The target is an integrase family protein from Betaproteobacteria.

Target sequence: MSFGTPALTLRPAPLETLILPAELDGSAGSNRAVSVRPQIAAENDLDAIRAWLSRFVDTKTTFENYRKEAERLLLWAVVVLGKPLSSLTHEDCLRYQRFLADPQPATAWVAGGGRKHPRGDARWRPFYGPLSPSSQRQATVILNVMFSWLVQAGYLAGNPLSLSRQRARHVAPRITRYLEPSLWQEVKDYIAAMPRERPRDNAHAHRARWLFTLLYLGGLRIAEVGSNTMGQFFIRRDADASIRWWLAVRGKGGKERLVPATREMMMELSRYRKRLANSP

Starting minibinder sequence: EPSPAEIMVRFLYFFAKKLDEDPDQKNILKALKKYLKEERKKSKSKEFKEFYKFLENITQSDIDMLNS

The two are predicted to dock like this:
């Protein structure tokens, strides 16, 4: 049977020497964007990765770390799953994370004795050993940067790691992490359009908008909003000599953290203060 | 069926009301959680049940933080 691409021709190899058959090169990947005019000239996954890496050519350490992680994922997708990188699903990305903890078979994936070989060497392998938990998290962060950029560049339809926010769920959830920027404007528009039948309705609308400003723009927890006062805003000179507004937020145990108050947040504060000044 | 923006605004109005009635952090969080659970049960859309559940999880995380 001569059907299909032979797996043996797809041994792990550095990106600069890798040759992929058309069914694995990502030219027709299932997660490709349908955009007619992408912002990068990338016909396949290797082109897309190279375009992304070109942004970091002036920072050798970053370039090498980013290439390493992109290369490992592309090779794994092609060699282990028989899929182009642009066809990976969220579930595939979860399987990859388990692979990072113990790349198998070691003879194909891990350099003997953990030795680093030159990239043109036949003994070169993508890994030097299993990744520690912290290295696994770093790999995921780097790949999320890549996928997000490829979506923004019009190469991918979606970020397959976006559902990996479930693993980041051990970090306390906040409204900002769920809500798309368009929802911020939609909420403000909805509040503005609500009927103001009673004198109290106007006060409630202004307060609701201010609470959402703190939750969405400030990234405050619900518990923090109830104890916050407008007197906790202050001006500070940053290290680059710029002057910026800050909000001091009291957390558990009386500890404070500083949240930068964006221009938009300060505009909302000014609007809310006008409402309070005009209230009987 | 309310939109996500409408769900958020209704939540914010309830929150503001509870702040005026009783500014105690634990009492507010318990009231918010109860409100969100009740509204989630009324919703017929799976998508909006998930949005209410998300808000419930945020509220519970803050409850857990205050209790730790």

Every structure and effect on binding here is a prediction, presumably a reasonable guess, and none has been measured.

The first mutant is P4N, in the binder's first helix, where the proline just grazes the target's L183. Predicted binding is improved, and P4N joins the template, the running best on which each new mutant is built. The asparagine also only grazes L183, so the contacts don't explain the gain.

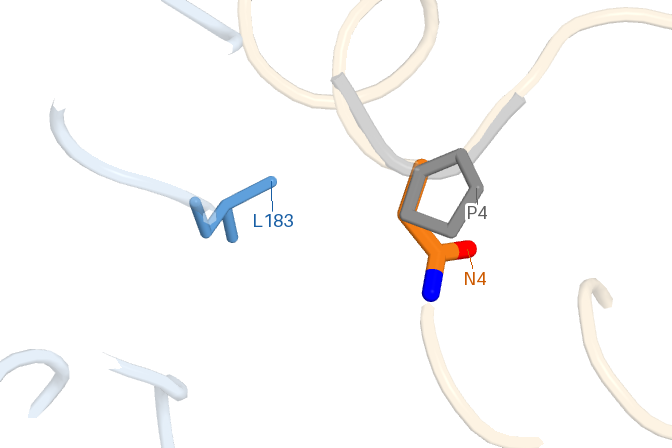
P4N beside the target's L183, with the old side chain in gray, the new one in orange and target residues in blue. Throughout, dashed lines are the polar contacts of just the one model drawn; some don't hold up in repeat predictions, and the text doesn't count them.

Farther along that helix, D20T replaces an aspartate that forms a salt bridge with the target's R207. The replacement is predicted to be neutral, and the template keeps D20. Threonine hardly reaches R207, which suggests that this charge pair contributes little.

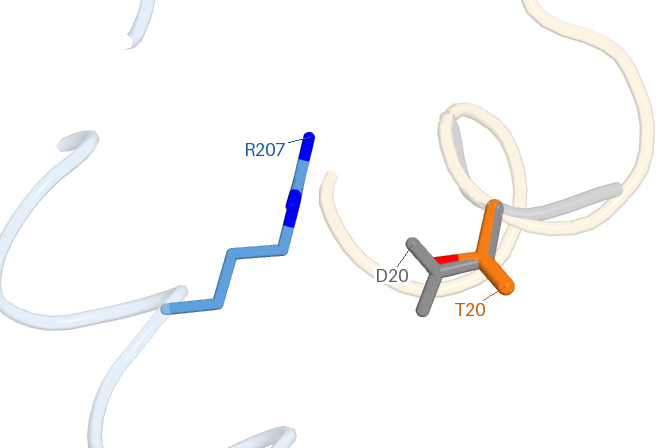
D20T near the target's R207, with the old binder overlaid on the new pose.

A16F, also in the first helix, replaces an alanine resting against the target's R207. Computed binding goes down sharply. The mutant has no reliable placement on the target, probably because the helix lies too close here to admit an aromatic ring.

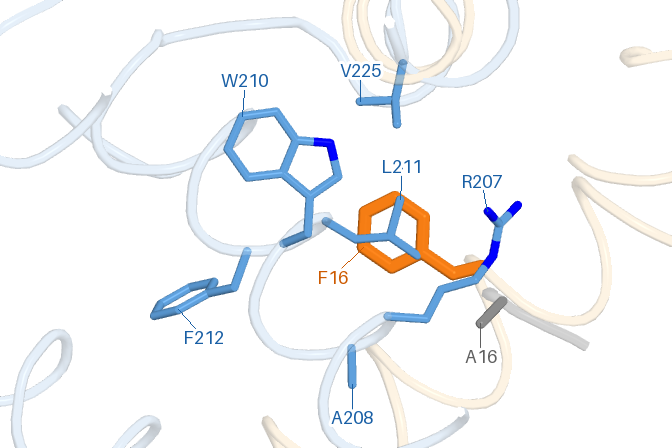
A16F overlaid on the template's pose, among target residues including R207, A208 and L211.

Y13Q swaps out a first-helix tyrosine that lies against the target's M194, H204 and A208. Predicted binding is essentially unchanged, and Y13 stays. Glutamine keeps only a faint contact with M194. Elsewhere, the backbone of binder M65 gains a hydrogen bond to target K252, while binder F51 leaves target Y178. The ring's packing appears dispensable in this template.

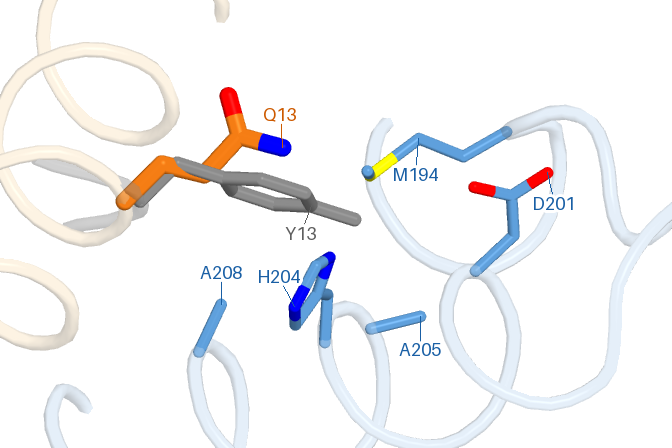
Y13Q with the target's M194, D201, H204, A205 and A208.

Next door, L12F enlarges a leucine seated on a hydrophobic patch formed by the target's A208, L211 and F212. The modelled interaction gets weaker. Phenylalanine keeps those partners and adds L215, but binder M8 loses target V187 and binder Y13 loses target A208. The ring may be prying its neighbours off the surface.

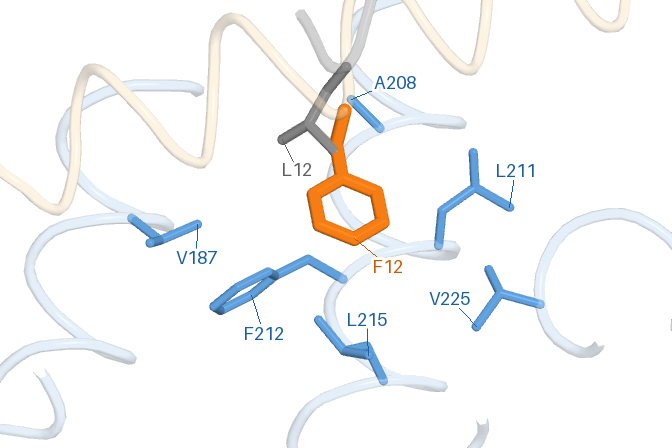
L12F among target residues including A208, L211, F212 and L215.

A5M lengthens a side chain early in the first helix, where alanine sits against the target's E186 and V187. This is predicted to be severely damaging. No dependable bound arrangement emerges, and as at binder position 16, the likely cause is a lack of room.

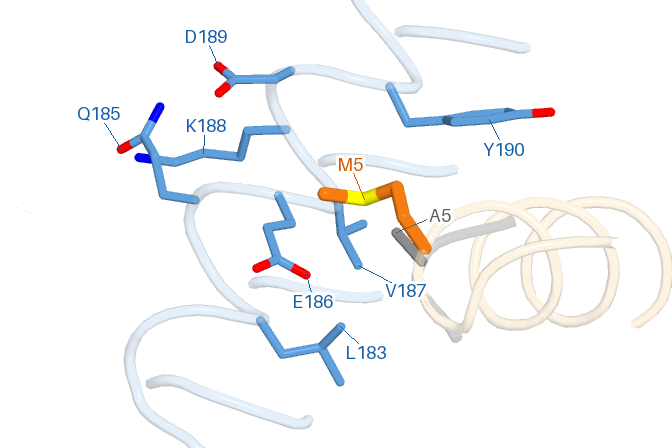
A5M overlaid on the template's pose, near target residues including E186, V187 and Y190.

Toward the other end of the helix, L19R puts a positive charge in place of a leucine touching the target's L211. Predicted binding is greatly reduced, and the binder's position becomes uncertain. Arginine is presumably a poor partner for that nonpolar side chain, and the target's nearby R207 may repel it.

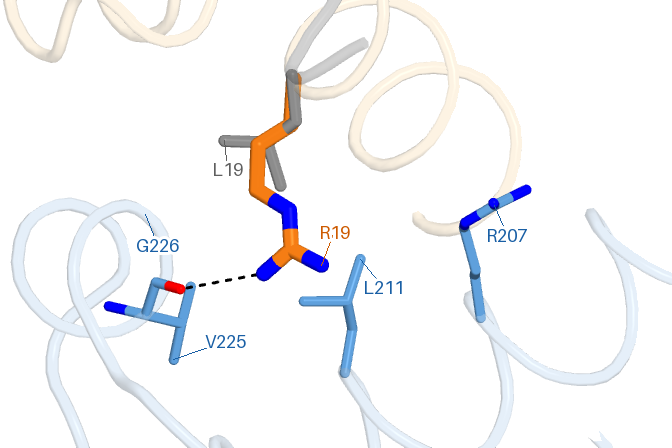
L19R with the target's R207, L211, V225 and G226.

F15W expands a first-helix ring that nestles against the target's L211, I222 and V225. The replacement is predicted to be tolerated, with no real gain, so F15 remains. Tryptophan holds the same contacts and extends to the target's L215. This site seems roomy enough for either aromatic residue.

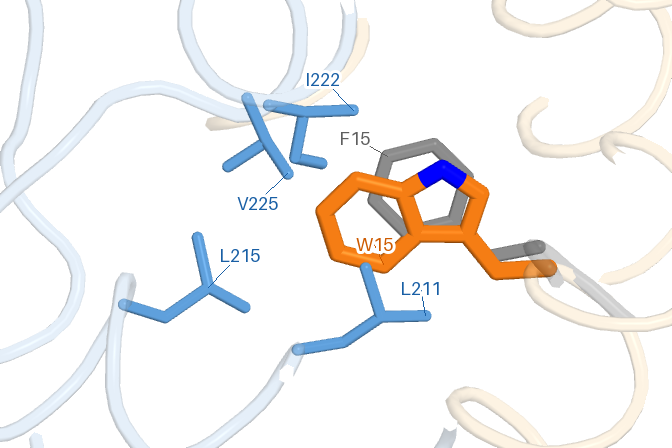
F15W with the target's L211, L215, I222 and V225.

In the binder's third helix, T59F replaces a threonine that only brushes the target's I222. Computed binding drops steeply, and the complex can no longer be modelled with confidence. So faint an original contact doesn't explain the loss, though the ring might crowd the interface or the binder's own helices.

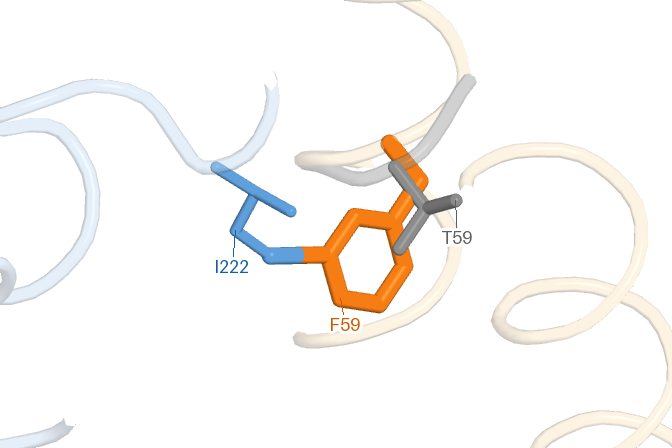
T59F beside the target's I222.

L12V returns to the first-helix leucine on the target's A208, L211 and F212, this time shortening it. The mutant is predicted to be deleterious. Valine still meets A208 and F212 but falls short of L211. Since phenylalanine also fares worse, this patch seems to select for leucine's size and shape as well as its hydrophobicity.

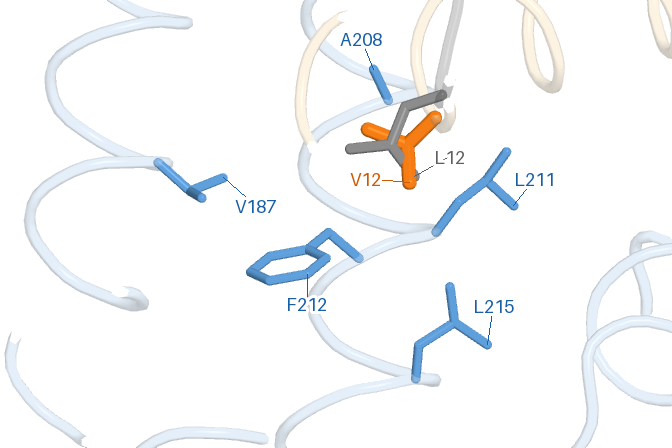
L12V among target residues including A208, L211 and F212.

V9A trims a first-helix valine in contact with the target's V187, Y190 and I191. The modelled interaction gets stronger, and the template becomes P4N/V9A. Alanine touches only Y190, but other contacts shift. Binder A5 now meets target Y190, binder Y13 hydrogen bonds to target D201, and binder A16 reaches target H204. Meanwhile the binder's E6, Y13 and D20 lose, respectively, a hydrogen bond to the target's Y190, packing against A208 and the salt bridge with R207. A smaller side chain may let the whole helix settle into a better fit.

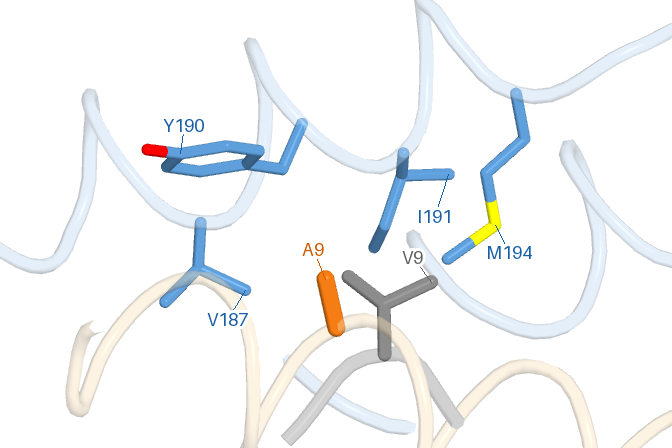
V9A with the target's V187, Y190, I191 and M194.

F51M exchanges a third-helix ring, which leans on the target's Y178 and L179, for a flexible chain. Computed binding holds about level, and the template keeps F51. Methionine retains Y178 but not L179, and binder F54 loses touch with target R174. A nonpolar side chain that reaches Y178 may be enough here.

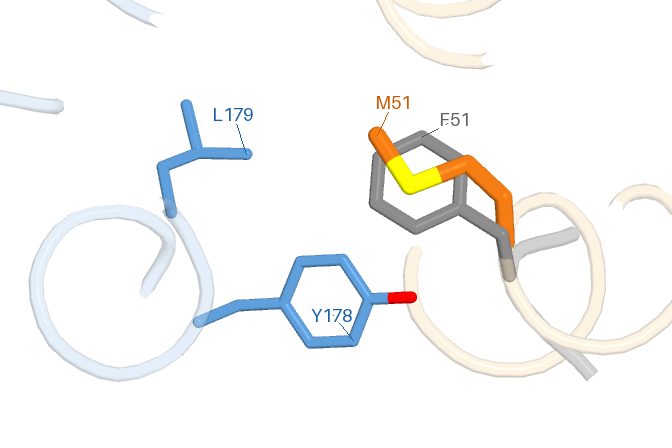
F51M beside the target's Y178 and L179.

In the same helix, I58E puts an acid where isoleucine contacts the target's P173, I175 and I222. The replacement is predicted to be advantageous, making the template P4N/V9A/I58E. Glutamate trades that packing for a salt bridge with the target's R174. The binder's N4 and Y13 also gain hydrogen bonds to the target backbone at Y178 and P195, respectively, and binder A9 reaches target I191. In exchange, binder L29 leaves target I222, and binder S68 loses its backbone hydrogen bond to target K252. The new charge pair plausibly drives the gain, though these wider shifts may contribute.

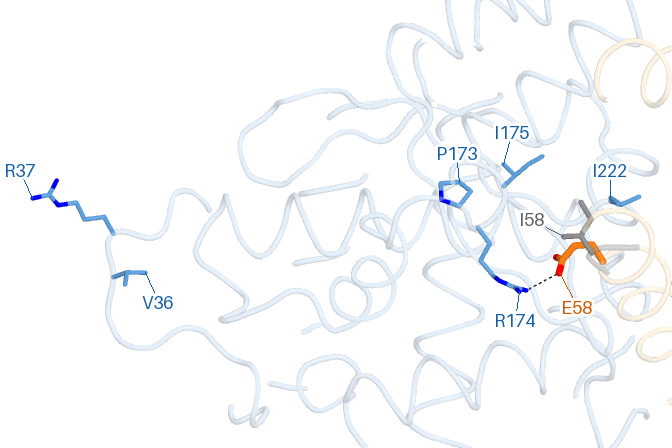
I58E among target residues including P173, R174, I175 and I222.

One turn away, F54E brings glutamate to a position where the ring lies across the target's R174, I175 and Y178. Predicted binding is reduced. The glutamate forms a salt bridge with target R177 and both touches and hydrogen bonds to Y178, while binder L55 picks up I175. However, binder N4 loses its hydrogen bond to the target backbone, and binder A9 loses target I191. The new polar contacts apparently cannot repay the loss of the ring's broad packing.

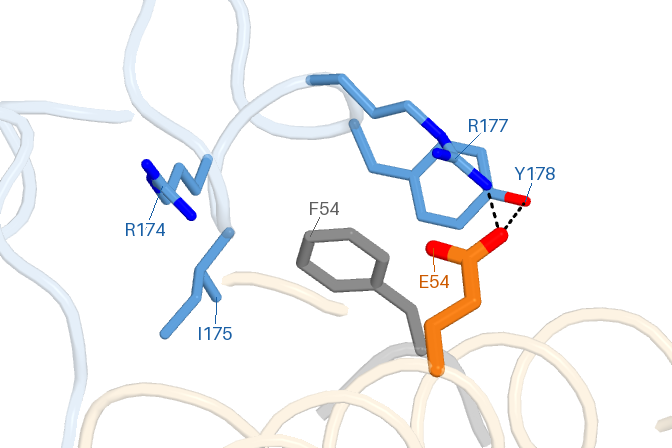
F54E with the target's R174, I175, R177 and Y178.

Back in the first helix, F11V shrinks a phenylalanine that touches the target's I222. Computed binding goes down. Valine makes no lasting contact with the target, and binder M8 shifts from the target's I175 to L215. It probably takes a larger side chain to span the gap to I222.

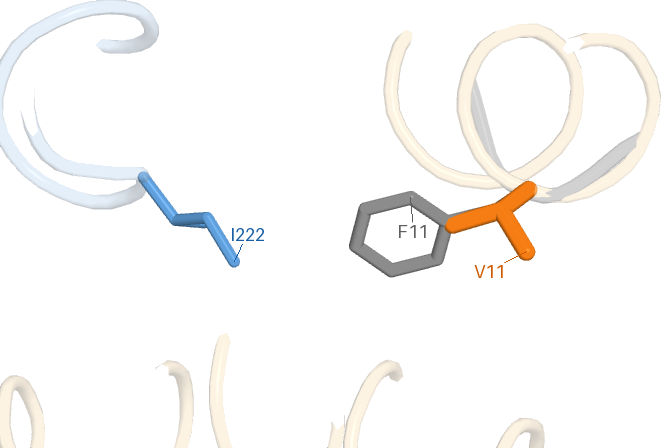
F11V beside the target's I222.

In the binder's second helix, L29S puts a small polar residue in place of a leucine resting on the target's A223. The modelled interaction gets much weaker. Serine has no stable target contact, binder Q25 now just touches A223 instead of hydrogen bonding to its backbone, and binder F15 loses target G226. The leucine may brace this part of the binder and hold its neighbours in position.

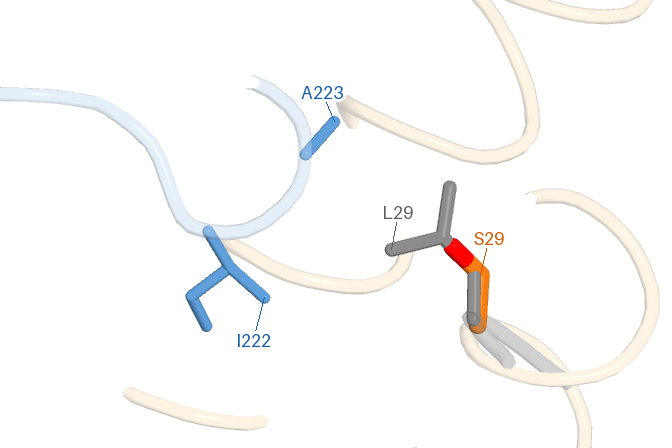
L29S near the target's I222 and A223.

The best design overall is P4N/V9A/I58E, with a confidently modelled interface and predicted binding far better than that of the starting design.

Final sequence: EPSNAEIMARFLYFFAKKLDEDPDQKNILKALKKYLKEERKKSKSKEFKEFYKFLENETQSDIDMLNS

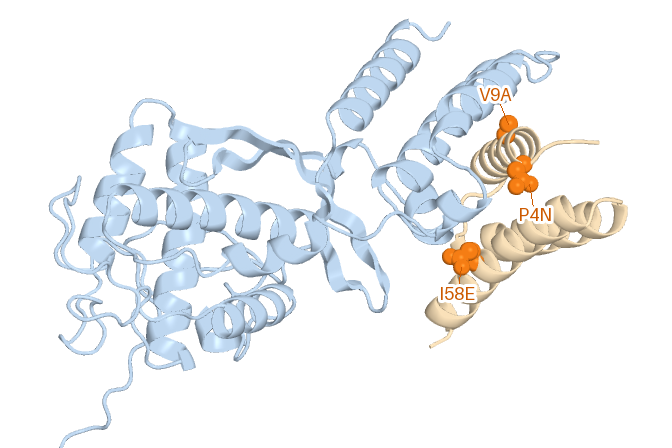
The whole final complex, with the target in pale blue, the binder in pale orange and the side chains changed by P4N/V9A/I58E as orange spheres.

Against this target, the predictions favor a binder whose first helix lays well-fitted nonpolar side chains over the target's A208, L211, F212 and I222. That means leucine at binder positions 12 and 19, phenylalanine at 11, and either phenylalanine or tryptophan at 15. Alongside them, positions 5, 9 and 16 do better with alanine than with the larger residues compared. The other helices appear to support this face through leucine at 29, against the target's A223, and phenylalanine at 54, across the target's R174, I175 and Y178.

Polar side chains are favored at particular sites: asparagine at binder position 4, and glutamate at 58, facing the target's R174. The binder's Q25 and D62 hydrogen bond to the target backbone around A223, though no replacement tests their importance. Positions 13, 20 and 51 each tolerate the one alternative tried. The predictions argue against bulk at 5, 16 and 59, a larger or smaller residue at 12, a short side chain at 11, and giving up nonpolar packing for arginine at 19, serine at 29 or glutamate at 54.